The target was the divalent-cation tolerance protein CutA from Nitrosomonas sp.: MIETMLVITNFPDKKSALTFAQALIDKRLAACVNIMNGCTSVYRWQNNTEIADEIPIFVKTQPAHYQQVEELIVAMHPYELPEVITVPITGGLSDYLQWIIEETT

The starting binder was a nanobody of 119 residues: QVQLVESGGGLVQAGGTLKLSCAASGSDIEFDVMAWYRQAPGKQRELVASILDDDNTFYADSVKGRFTISKDNAENTLYLRMNSLKPEDTAVYYCKALLFEDYDVYDYWGQGTQVTVSS

The site was largely helical, with residues numbered sequentially along each chain and not by an antibody scheme. Target Lys27 formed salt bridges with binder Asp32 in CDR1 and Asp53 in CDR2. CDR2 also covered target Thr19, Ala75 and Met76, while CDR3 lay along the target helix from Ala64 to Leu72. Every structure and binding outcome described here was computed, and none was measured.

The first variant, D53R+F58L, was predicted to impair binding severely. No reliable binding arrangement emerged. In CDR2, Asp53 had paired with target Lys27, and Phe58 had rested against target Thr19 and Met76. Arginine would turn the attraction to the lysine into repulsion, a plausible cause, although the smaller side chain at 58 could also have contributed.

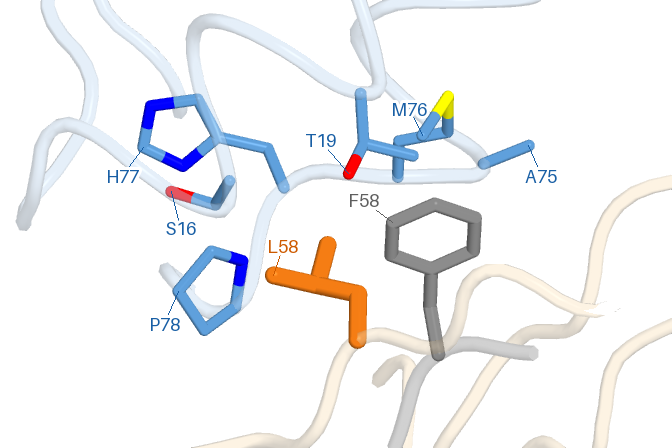
F58L near target Thr19 and Met76, with the old side chain gray, the new one orange and target residues blue. Each close-up shows one of several predicted models, with close polar atoms joined by dashes; the text follows the consensus of the predictions, so the two can differ.

With D28N+F58V, predicted binding was essentially unchanged, and the starting design was kept. Position 28 in CDR1 made no lasting contact as either residue. Val58 still reached target Met76 but not Thr19, and binder Ser50 stopped packing against target Ala75. An aromatic ring at 58 therefore appeared dispensable.

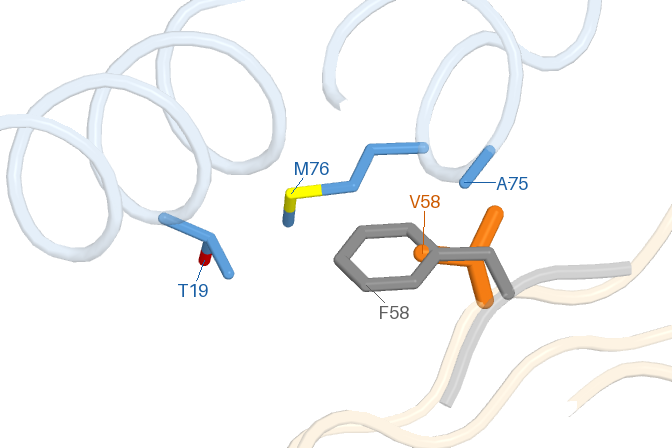
F58V beside target Thr19, Ala75 and Met76.

Predicted affinity decreased sharply for D32F+S50D+L52Y+L98F. The complex could not be modelled with confidence. Phe32 removed a charged partner of target Lys27, and Asp50 put a charge where serine had hydrogen-bonded to the backbone of target Ala75. Larger rings also replaced the leucines lying against target Met76 and Glu71, so lost charge pairing and crowding were both possible causes.

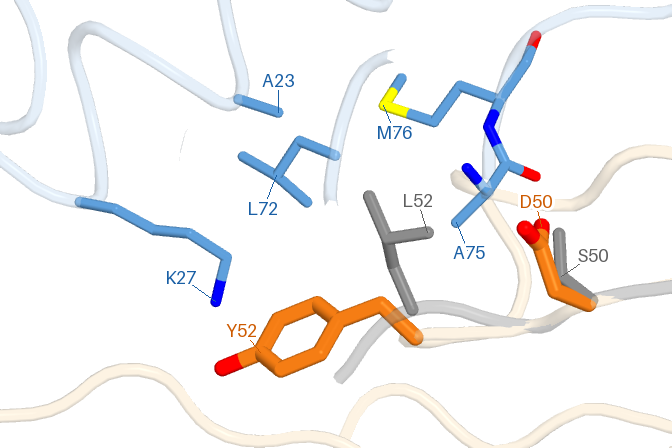
L52Y and S50D overlaid on the earlier pose, near target Ala75 and Met76.

D32Q+F100Y+D102T+Y103L also greatly reduced predicted binding. Its placement on the target was uncertain. In CDR3, Phe100 had nestled among target Lys27, Leu29, Gln68, Glu71 and Leu72, binder Asp102 had made a backbone hydrogen bond to target Gln68, and binder Tyr103 had covered target Ala64 and His65. A hydroxyl added at 100 may have been hard to accommodate, but neutral Gln32 also gave up the salt bridge to target Lys27.

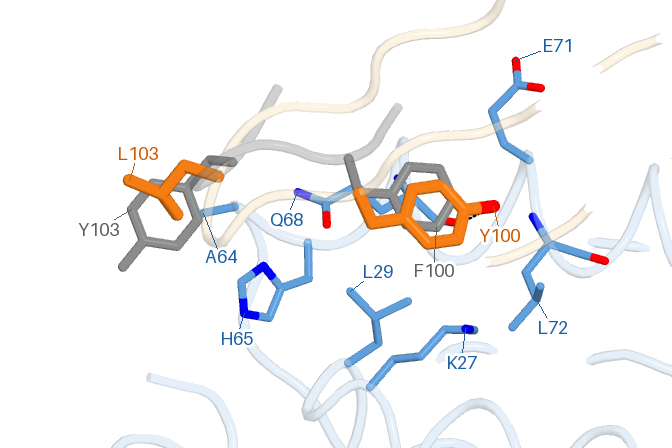
F100Y and Y103L with target Leu29, Ala64, His65 and Gln68.

F100P+D102A was predicted to weaken binding drastically. The nanobody adopted a different pose, in which Pro100 had no consistent contact and Ala102 only grazed target Gln67, replacing the hydrogen bond to Gln68. Proline lacks the reach of phenylalanine and restricts the backbone, so it may have disturbed both the packing and the shape of CDR3.

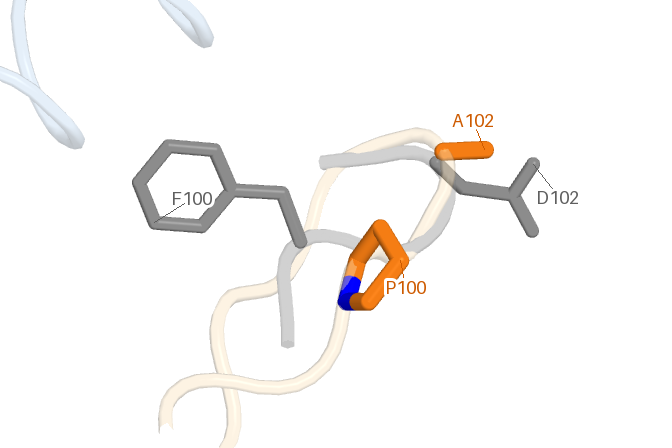
F100P and D102A, with the old binder overlaid on the new pose and no target residue near enough to draw.

For F58N+F100L, predicted affinity decreased. Asn58 retained target Met76 but lost Thr19, and binder Ser50 lost its packing on target Ala75, just as with valine at 58. Leu100, however, reached only target Gln68. Since the same losses around 58 had been tolerated earlier, the missing ring at 100 was the likelier cause.

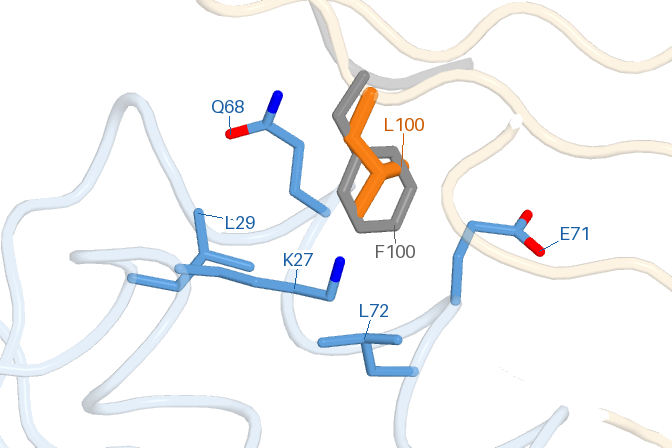
F100L among target Lys27, Leu29, Gln68, Glu71 and Leu72.

Predicted binding fell steeply with F100I+Y103V. No dependable pose was found. Both CDR3 rings gave way to shorter side chains that branch close to the backbone. These were still hydrophobic, but probably could not span the surfaces around target Leu29 and Ala64 in the same way.

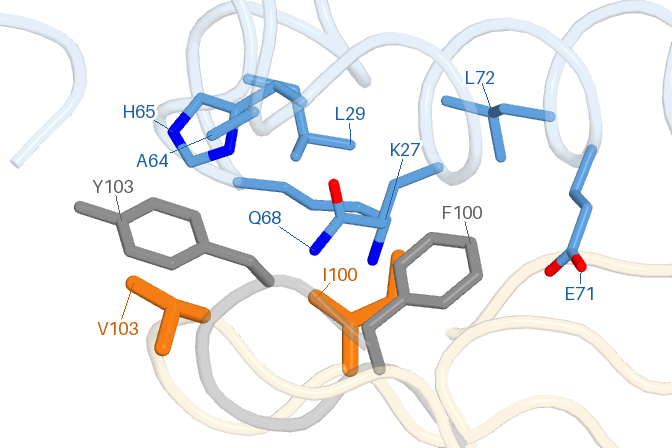
F100I and Y103V near target Leu29, Ala64, His65 and Leu72.

The variant V33I+L52F+D53T+F58L was predicted to impair binding strongly. It had no well-defined position on the target. Val33 in CDR1 had only brushed target Leu72 and Ala75, while Leu52 and Phe58 had shared target Met76. Rearranging this hydrophobic cluster may have spoiled its fit, and Thr53 could not form the salt bridge to target Lys27.

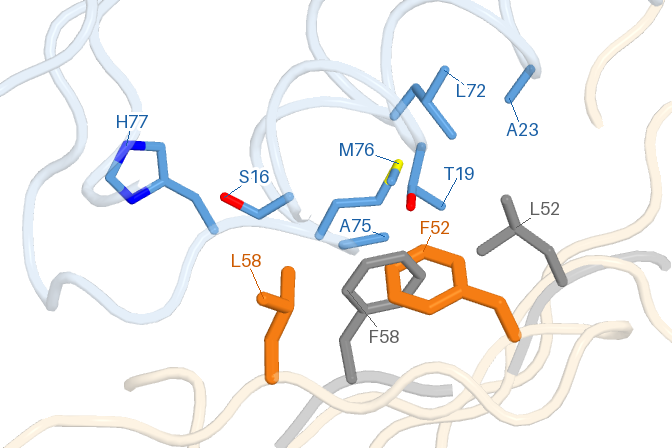
F58L and L52F around target Thr19, Ala23 and Met76.

F100S+Y103I brought a large decrease in predicted affinity. The model did not settle on a convincing complex. Small, polar serine would leave uncovered much of the surface near target Leu29 and Leu72 that Phe100 had buried, though the simultaneous loss of the ring against target Ala64 and His65 prevented a clean attribution.

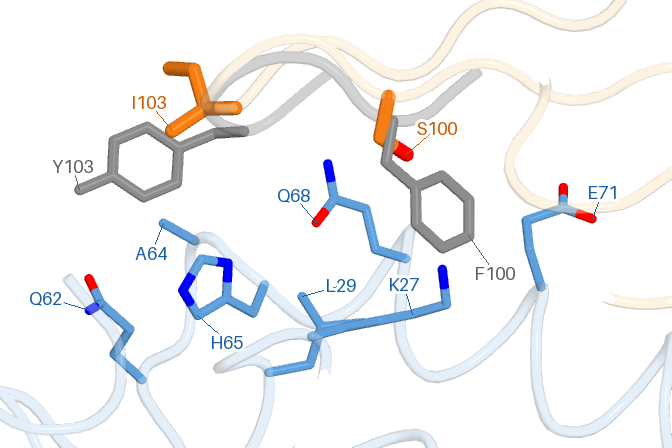
Y103I and F100S overlaid on the earlier pose, near target Leu29, Ala64 and His65.

With D32W+L52M, predicted binding was much reduced. The binding geometry remained unresolved. Methionine is a fairly conservative substitute for the leucine against target Met76, whereas tryptophan replaced a small acidic partner of target Lys27 with a bulky neutral ring. Chemistry pointed more toward position 32, without establishing it.

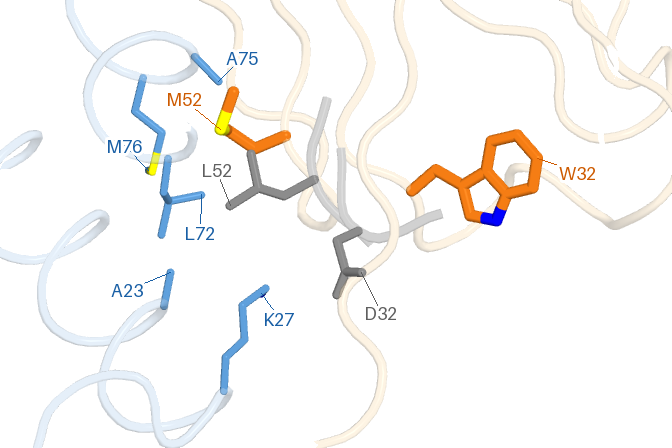
L52M and D32W near target Lys27 and Met76.

D53Y+F58Y was predicted to be very damaging to binding. Again there was no trustworthy pose. Tyr58 added only a hydroxyl to the ring beside target Thr19 and Met76, while Tyr53 removed the charge facing target Lys27. Basic, small polar and aromatic replacements at 53 had now all accompanied large losses, suggesting that the acid mattered.

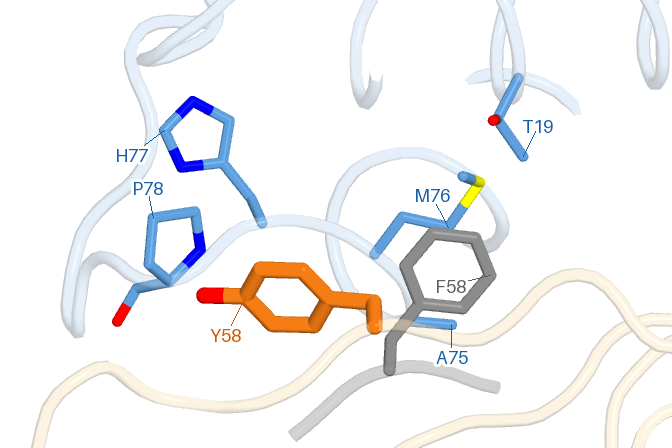
F58Y beside target Thr19, Ala75 and Met76.

Predicted affinity dropped heavily for D32Y+F58L+F100W+V105I. New contacts could not be assigned reliably. Trp100 and Ile105 enlarged CDR3 side chains that had already lain against target Gln68 and Glu71, which may have caused crowding. The variant also gave up the salt bridge from binder Asp32 and the ring at 58.

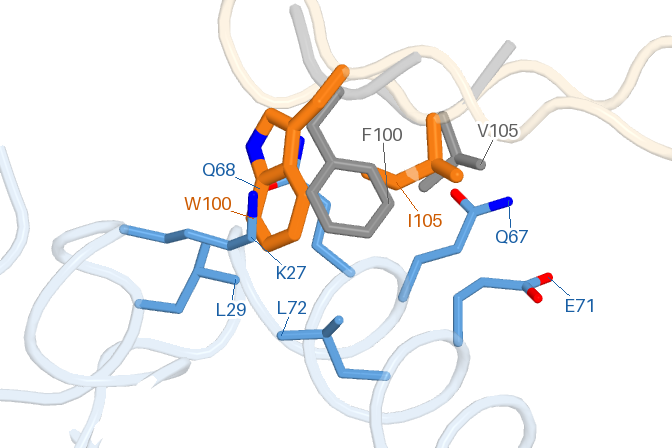
F100W and V105I overlaid on the earlier pose, near target Gln67, Gln68 and Glu71.

D102G+D107I was predicted to improve binding, and it became the best design so far. Gly102 preserved the hydrogen bond to target Gln68, which used the binder's backbone and needed no side chain. Asp107 had made no stable contact, whereas Ile107 lightly touched target Glu71, and binder Phe100 lost contact with target Leu72. These small shifts hardly explained the gain. Removing acidic groups from a loop near target Glu71 may have helped, but neither mutation was tested alone.

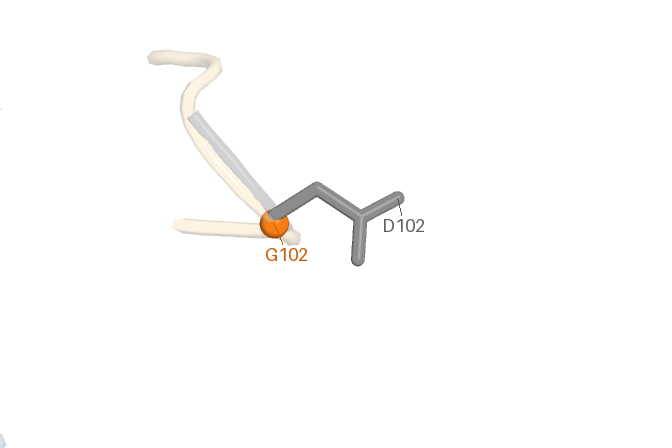
D102G, with no target residue close enough to be drawn.

Adding Y59F+D104S left predicted binding about the same, so neither mutation was carried forward. Position 59 in CDR2 skimmed target Pro78 with or without its hydroxyl. In CDR3, Ser104 kept the backbone hydrogen bond that aspartate had made to target Gln68, suggesting that this side chain contributed little.

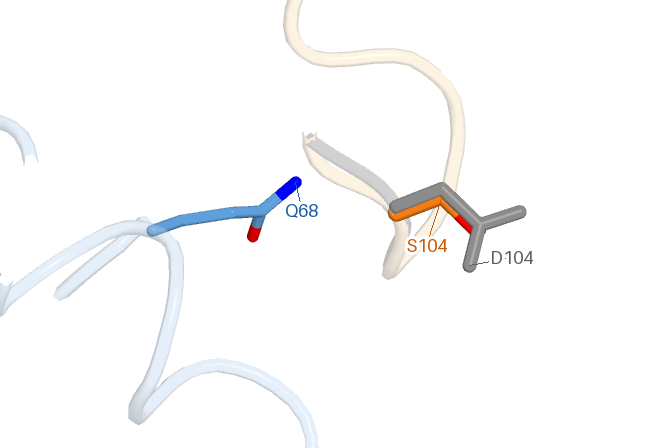
D104S beside target Gln68.

Relative to the best design so far, D32Q+S50E+L98V+Y103T reduced predicted binding enormously. No credible complex was obtained. Glu50 placed a long, charged side chain where serine had bonded to the backbone of target Ala75, and Gln32 removed a salt bridge to target Lys27. Shortening Leu98 and Tyr103 may also have loosened CDR3 from target Glu71, Ala64 and His65.

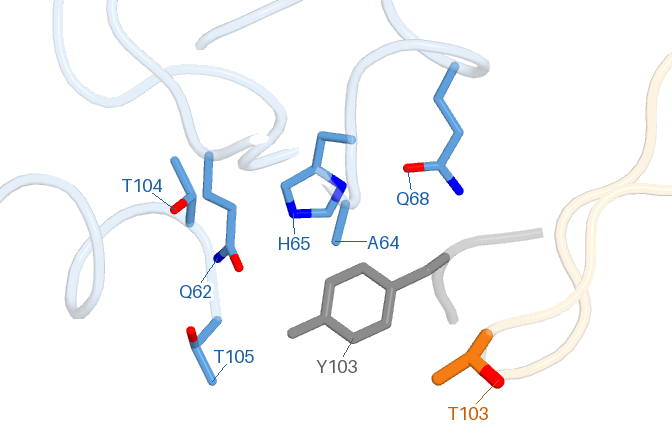
Y103T overlaid on the earlier pose, near target Ala64, His65 and Gln68.

Predicted affinity decreased with N56F+G102N. In CDR2, Phe56 extended the contact with target Thr19 to Gln22 and Ala23, and Asn102 kept the backbone hydrogen bond to target Gln68. The contacts did not account for the decline, and covering more of the target was evidently no guarantee of a better prediction.

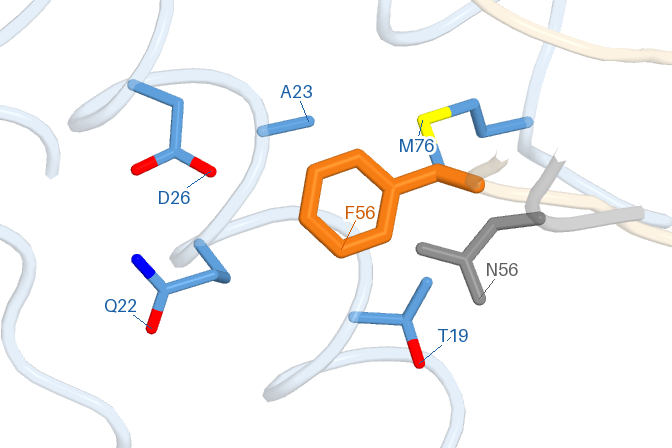
N56F against target Thr19, Gln22 and Ala23.

S50D+F100H+Y103R+D104G was predicted to impair binding greatly. The nanobody could not be placed with any certainty. His100 kept a ring beside target Lys27 and Leu29, but a smaller, more polar one, and charges appeared at 50 and 103, facing target Ala75 and Ala64. Burying these groups could have been costly, and Gly104 may have loosened the backbone that bonded to target Gln68.

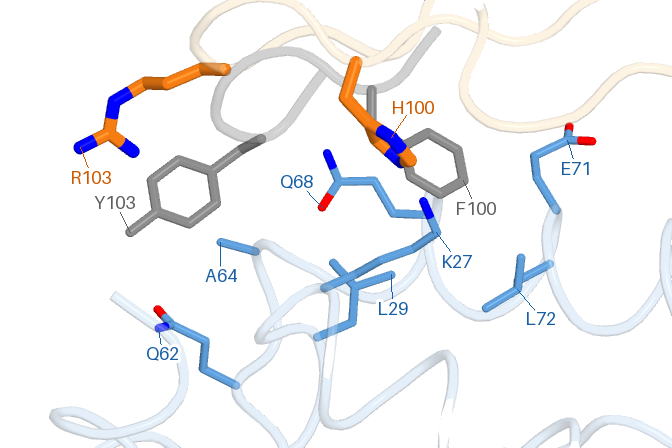
F100H and Y103R overlaid on the earlier pose, near target Leu29, Ala64 and Gln68.

For S50Y+D53R+V105P+I107V, predicted binding was far weaker. The pose was again indeterminate. Arg53 set a positive charge opposite target Lys27, and Tyr50 brought bulk to the close approach at target Ala75. Pro105 constrained the loop along target Gln67, Gln68 and Glu71, while Val107 trimmed a marginal contact with the last of these. Several of the changes could have sufficed.

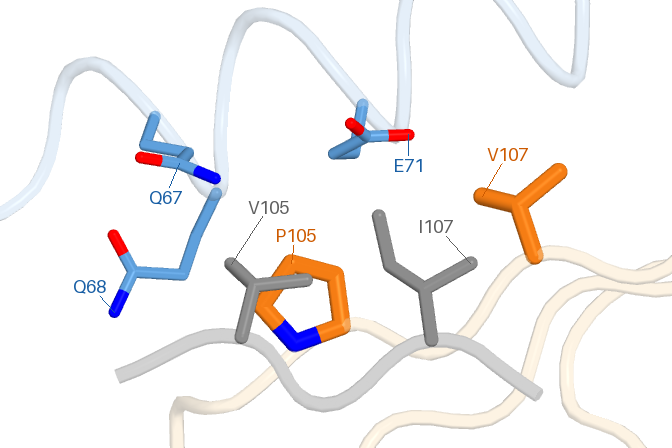
V105P and I107V along target Gln67, Gln68 and Glu71.

With D54N+N56G+F58V+Y103L, predicted affinity increased, and the variant replaced the best design so far. In CDR2, Asp54 had sat close to the like charge of target Asp26, and Asn54 turned that repulsion into a hydrogen bond. Gly56 only just reached target Thr19, Val58 lay against target Ser16 and Met76, and Leu103 kept target Ala64 but not His65. Elsewhere, binder Asp32 gained packing on target Lys27, binder Leu52 gained target Ala23, and framework Leu47 moved from target Ala75 to Met76. Charge relief was an attractive explanation, though smaller side chains may also have let CDR2 settle closer.

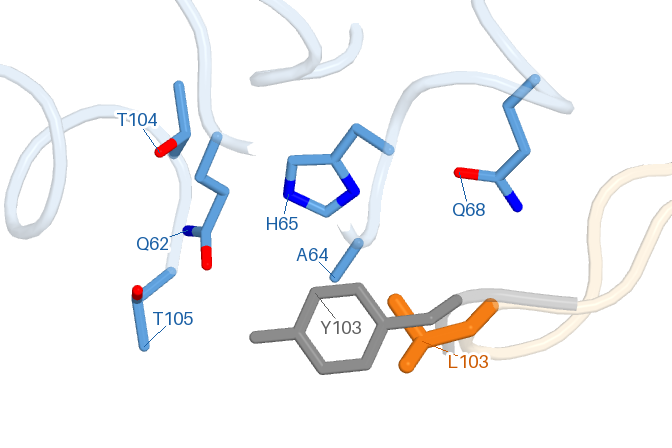
Y103L near target Ala64, His65 and Gln68.

The best design overall carried D54N+N56G+F58V+D102G+Y103L+D107I: QVQLVESGGGLVQAGGTLKLSCAASGSDIEFDVMAWYRQAPGKQRELVASILDNDGTVYADSVKGRFTISKDNAENTLYLRMNSLKPEDTAVYYCKALLFEGLDVYIYWGQGTQVTVSS

It was predicted to bind better than the starting design, with moderate confidence in the modelled interface. The framework took part too: binder Tyr37 hydrogen-bonded to the backbone of target Val74, binder Gln44 rested on target Glu80, and binder Lys64 formed a salt bridge with target Asp13.

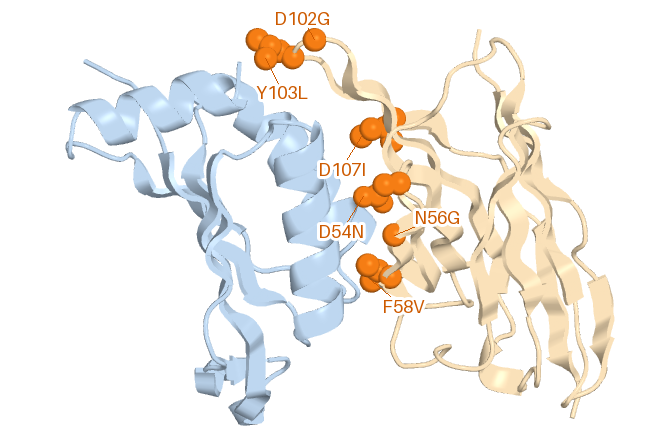
The whole final complex, with the target pale blue, the binder pale orange and side chains that differ from the start as orange spheres.

Taken together, the predictions favored a binder with acidic residues at 32 and 53 to meet target Lys27, and a neutral hydrogen-bonding residue at 54 beside target Asp26. They favored phenylalanine at 100 against target Lys27, Leu29 and Gln68, a small serine at 50 by target Ala75, and leucine at 52 on target Met76. Moderate aliphatic side chains suited 58, 98, 103, 105 and 107, while 102 and 104 served mainly through backbone bonds to target Gln68. The changes to avoid were loss or reversal of the charges facing target Lys27, charge or bulk at 50, and any of the tested replacements for Phe100. Because mutations always came in groups, these preferences remained inferences from recurring patterns.